Q: The target is the bacterial cell division ATP-binding protein FtsE: MRHRPRGQHIIRFEGVGLRYGLGPEVLQDVDFALPAGSFHFLTGASGAGKSSLLRLMYLGLRPSRGRVTLFDKDIALTRRYELPALRRRIGVVFQDFRLLDHLSTLDNVALPLRVRGVKESEVQKHVPELLSWVGLADQMHSKPPTLSGGQKQRVAIARAVIGRPDLLLADEPTGNVDDHIAMRLLHLFEELNKLGTTVVIATHNQFLVDRFSQHSRLHIERGTVVEPEDEA

The starting design is a 73-residue minibinder: MTRKEAVEQLVLIFLDGDPKQKKKWEKILKNGIVEEAREYFEYLGIDLTDKELKKLLKEMKKVYDKKIKKIKK

How does it sit on the target?

A: The binder's helix 1 runs from target E120 past R114 and V115 to H102 and L103. Helix 3 meets target R87, R98, L100 and V115, the following loop covers L111 and P112, and helix 4 reaches R88, V115 and R116. All structures and outcomes here are computed, not measured.

Q: What does the binder gain or lose with R38K+E42Q?

A: R38 grazes target P84, and E42 forms a salt bridge with target R87. Computed binding goes down. K38 has no stable contact and Q42 only brushes the target, so the lost charge pair is a likely cause, though neither mutation is tested alone.

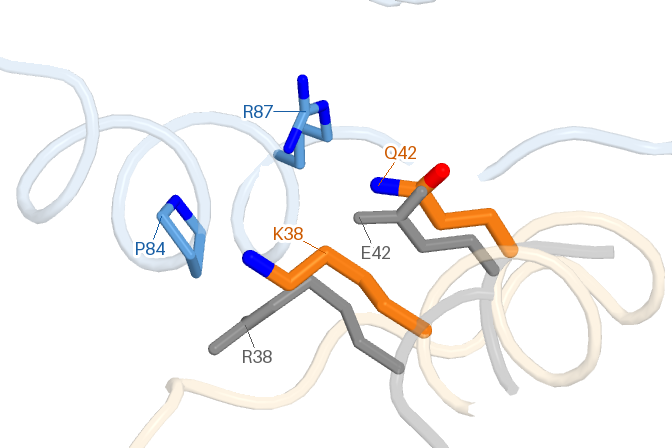
R38K+E42Q near target P84 and R87, with old side chains gray, new ones orange and target residues blue. Each close-up shows one of several predicted models, with close polar atoms joined by dashes; only those that persist from model to model count as bonds in the text.

Q: What about A6K+Q9L?

A: A6 rests against target E120, while Q9 skims target D107 and R114. Computed binding drops sharply. The candidate cannot be placed reliably, so there are no contacts to explain why.

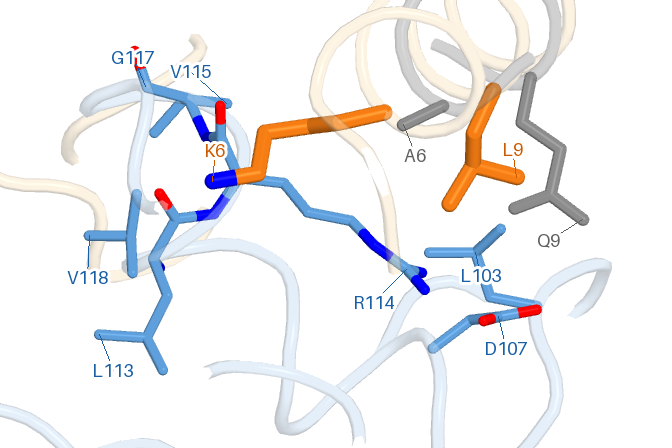
A6K+Q9L laid onto the parent's pose, near target L103, D107 and R114.

Q: And E5Q+I13L?

A: E5 has no lasting contact; I13 touches target L103 and hydrogen-bonds through its backbone to H102. Computed binding is about the same. Q5 stays free, and L13 trades that bond for packing against target L100, H102 and L103, perhaps an even exchange.

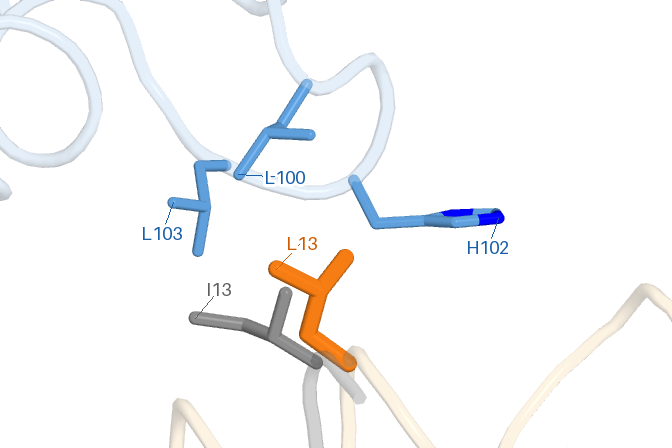
I13L beside target L100, H102 and L103.

Q: How does M1N+E52D fare?

A: M1 lies against target E120; E52 pairs with target R88 and leans on R116. This candidate takes computed binding down. N1 makes no steady contact, and the shorter D52 keeps the salt bridge but loses R116. Either loss could matter.

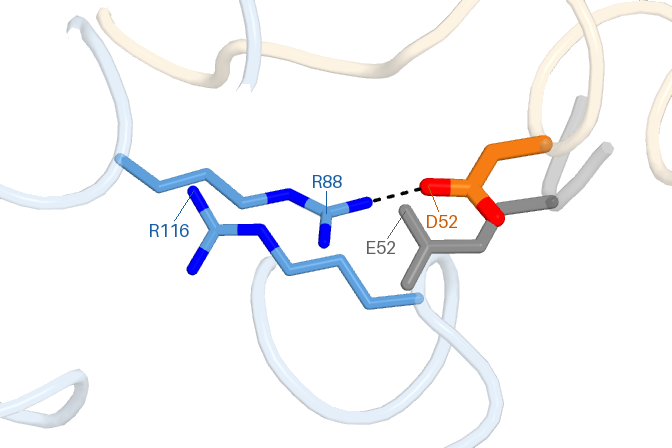
E52D with target R88 and R116.

Q: What happens with D47Y+L48V in the loop?

A: D47 touches target P84 and R87, with a backbone hydrogen bond to R116; L48 contacts target V115 and R116. Computed binding goes up, and this candidate becomes the parent, the design that further mutations build on. Y47 keeps R87 and the backbone bond while reaching target V92, and V48 retains V115. The larger, uncharged ring may suit this partly nonpolar patch.

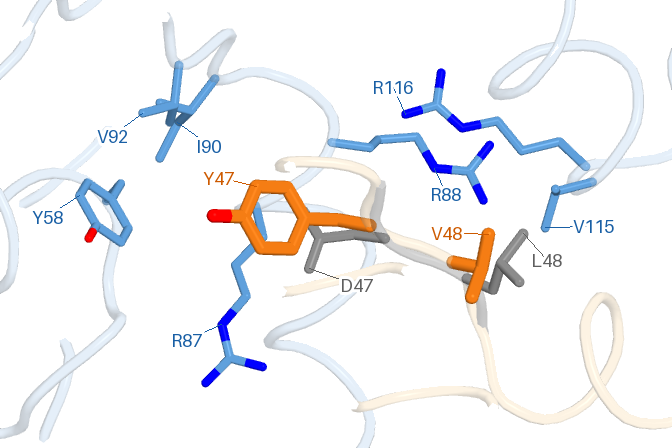
D47Y+L48V among target R87, V92, V115 and R116.

Q: What does I46M+E52Y do?

A: I46 sits on target L111 and P112, and E52 on target R88 and R116. Computed binding goes far down. M46 keeps its partners, but Y52 leaves R88 for target V115 and R116. The binder shifts, losing hydrogen bonds from R3 to target R114 and Q9 to target D107. Possibly the new side chains cannot fit the original pose.

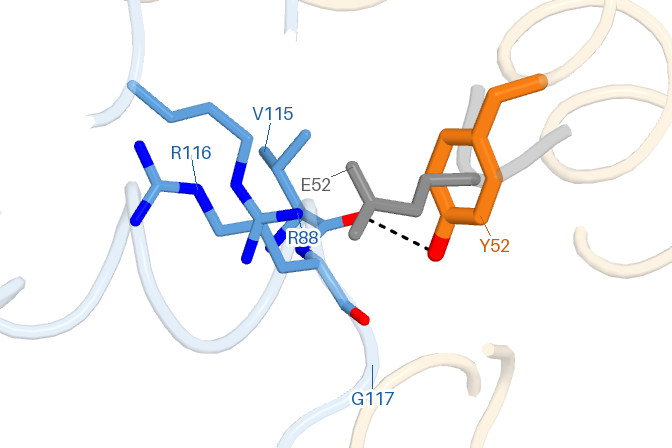
E52Y near target R88, V115 and R116.

Q: And F14L+D16S?

A: F14 and D16 lightly brush target L100 and H102, respectively. Computed binding rises, making this the parent. Neither new residue contacts the target steadily, so the contacts leave the gain unexplained.

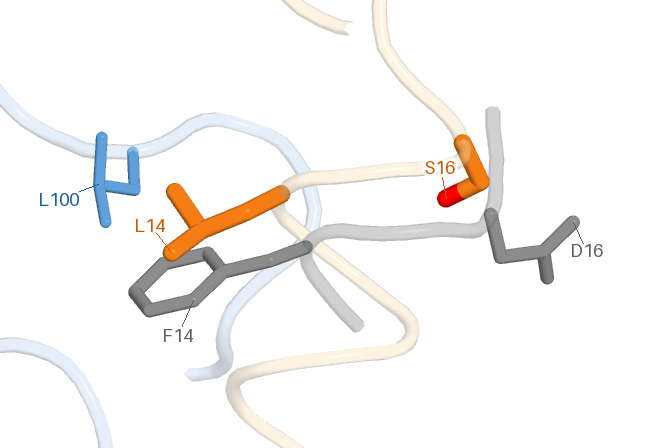
F14L+D16S near target L100.

Q: What comes of A6S+Q9K?

A: In this parent, A6 touches target R114 and E120, while Q9 touches target L103 and hydrogen-bonds to D107. Computed binding hardly moves. S6 adds hydrogen bonds to target V118 and E120, but K9 approaches the like charge of target R114, and binder R3 loses its bond there. These effects may cancel.

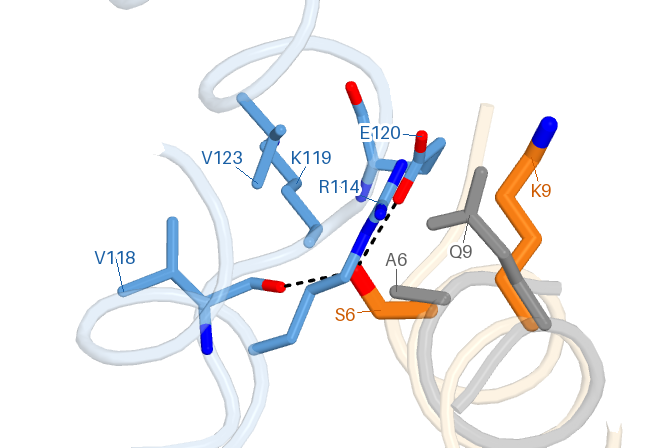
A6S+Q9K near target R114, V118 and E120, with the parent laid onto the new pose.

Q: How about Q9K+L12K?

A: Q9 meets target L103 and D107, and L12 has no regular partner. Computed binding stays level. K9 forms a salt bridge with D107 and K12 remains free, so one polar interaction seems to replace another.

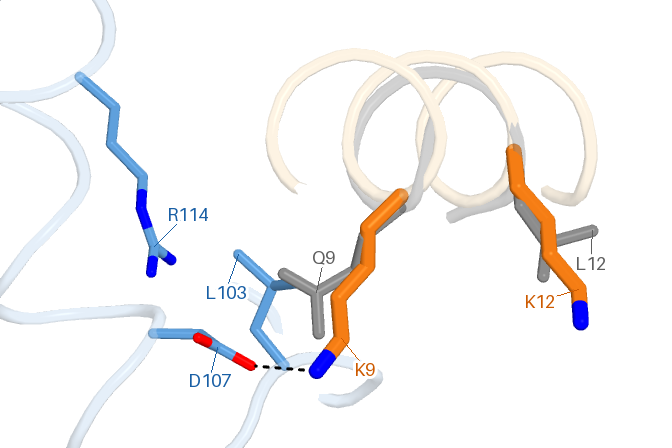
Q9K+L12K with target L103, D107 and R114.

Q: And Q9K+L44W?

A: Q9 starts as before; L44 nestles against target R98 and L100, its backbone bonded to R159. Here computed binding goes down. K9 again pairs with target D107, and W44 keeps leucine's partners. Since Q9K is tolerated in other candidates, tryptophan's bulk is the likelier problem.

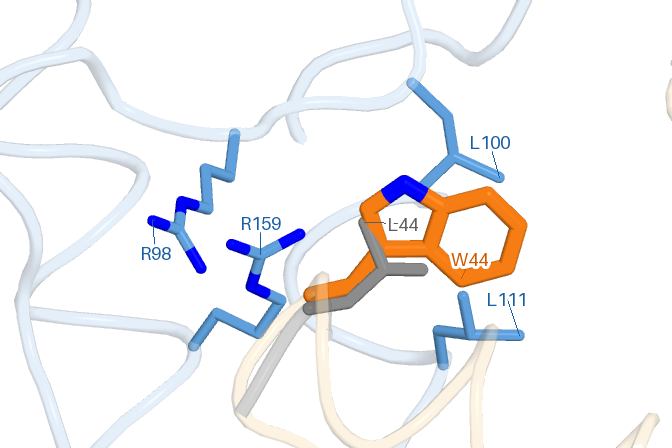
L44W among target R98, L100, L111 and R159.

Q: What does Y47D+T49I do?

A: Y47 contacts target R87, R88 and V92 and bonds through its backbone to R116; T49 skims target P84 and R88. Computed binding falls. D47 gains a salt bridge with R87 but loses its other contacts, while I49 meets R88. This suggests the ring's reach is worth more than the charge pair.

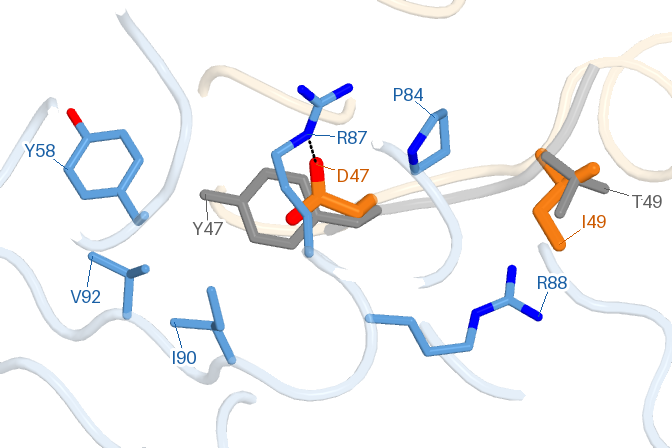
Y47D+T49I near target P84, R87, R88 and V92.

Q: What about Y47T+L56Y?

A: Y47 covers that same patch, and L56 rests on target V115. There is little change in computed binding. T47 hydrogen-bonds to the backbone of target R87 and I90, and Y56 touches target R114 and V115. These additions may make up for the missing ring.

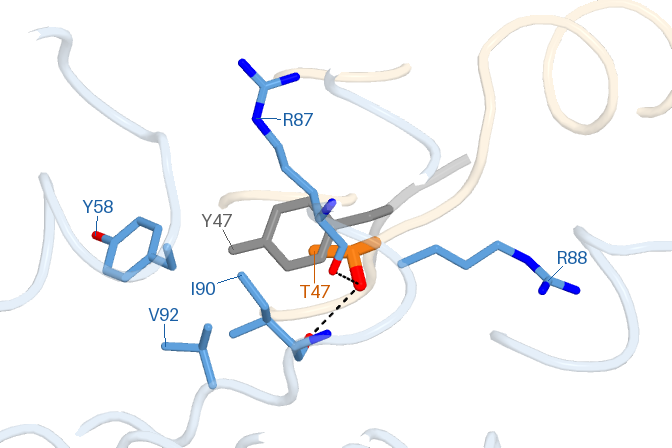
Y47T beside target R87, I90 and V92.

Q: And Y47F+V48L?

A: Y47 lies across target R87, R88 and V92, with V48 on target V115. Computed binding holds roughly steady. F47 meets target Y58, R87 and V92, and L48 regains target R116. The tyrosine hydroxyl looks dispensable.

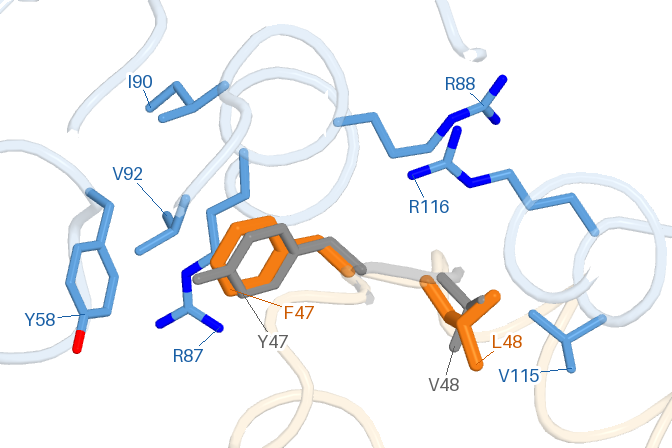
Y47F+V48L among target Y58, R87, V92, V115 and R116.

Q: How does M1E+E52D fare?

A: M1 now only grazes target R114, E120 and Q124; E52 holds target R88 and R116. Computed binding goes down steeply. E1 has no stable partner, D52 again keeps R88 without R116, and binder R3 and Q9 lose their hydrogen bonds. Aspartate may fit poorly, but both candidates carrying it also replace M1.

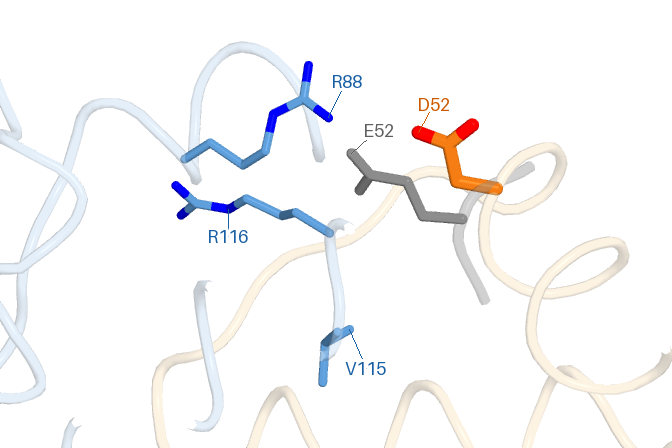
E52D near target R88, V115 and R116.

Q: What happens with E42M+L56K?

A: E42 pairs with target R87, and L56 touches target V115. The result is a large drop in computed binding. M42 loses the salt bridge, while K56 bonds to target R114's backbone and binder R3 stops doing so. As with E42Q, the missing charge is a plausible cause, though K56 may contribute.

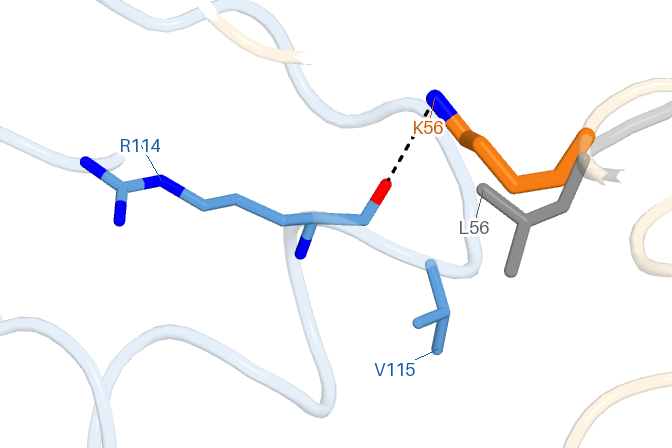
L56K beside target R114 and V115.

Q: What about V48L+T49D?

A: V48 contacts target V115, and T49 lightly meets target P84 and R88. Computed binding goes down a long way. L48 keeps V115 and D49 settles against P84, but the binder shifts and loses the R3 and Q9 hydrogen bonds. Leucine is tolerated at 48 elsewhere, which points toward the aspartate.

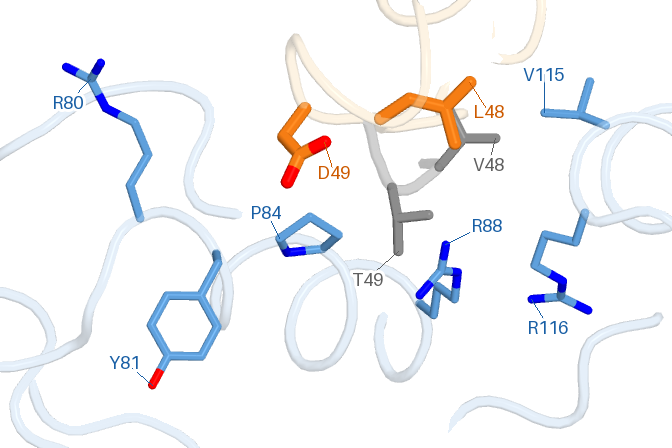
V48L+T49D near target P84, R88 and V115.

Q: And Y43H+E52S?

A: Y43 lies against target R98 and bonds to it through the backbone; E52 engages target R88 and R116. Computed binding is essentially unchanged. H43 keeps both interactions, and S52 retains only R116, suggesting the R88 salt bridge is not essential.

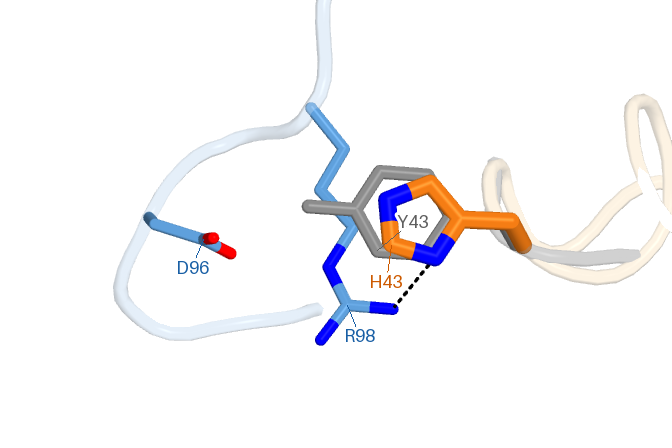
Y43H with target D96 and R98.

Q: Which design comes out best overall?

A: The one carrying F14L+D16S+D47Y+L48V, with a confidently predicted interface and computed binding far above the start: MTRKEAVEQLVLILLSGDPKQKKKWEKILKNGIVEEAREYFEYLGIYVTDKELKKLLKEMKKVYDKKIKKIKK

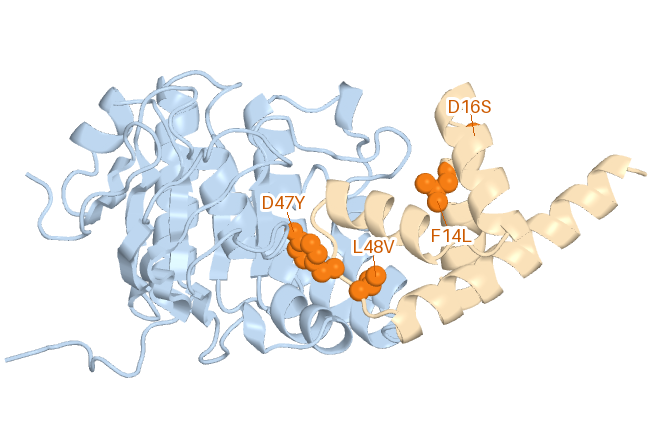
The final complex, with the target pale blue, the binder pale orange and the F14L+D16S+D47Y+L48V side chains as orange spheres.

Q: So what does this target want from a binder?

A: The predictions favor nonpolar cover for target L111, P112 and V115, supplied by binder L10, F41, I46, V48 and L56, with I13 and L44 over target L103 and L100. They also favor an acid at binder 42 facing target R87, and an uncharged residue at 47 that reaches the target's strand, either a ring on V92 or threonine bonding to I90. Binder 9 accepts glutamine or lysine opposite target D107, and 43 accepts tyrosine or histidine against target R98. Binder L14 and S16 are favored together, for unclear reasons.

The predictions argue against aspartate at binder 47, 49 or 52, tryptophan at 44, removing the charge at 42, and the pairs A6K+Q9L and I46M+E52Y. Large drops often accompany loss of the bond from binder R3 to target R114, although one candidate loses it harmlessly. Because the mutations come in pairs, these single-position preferences remain inferences.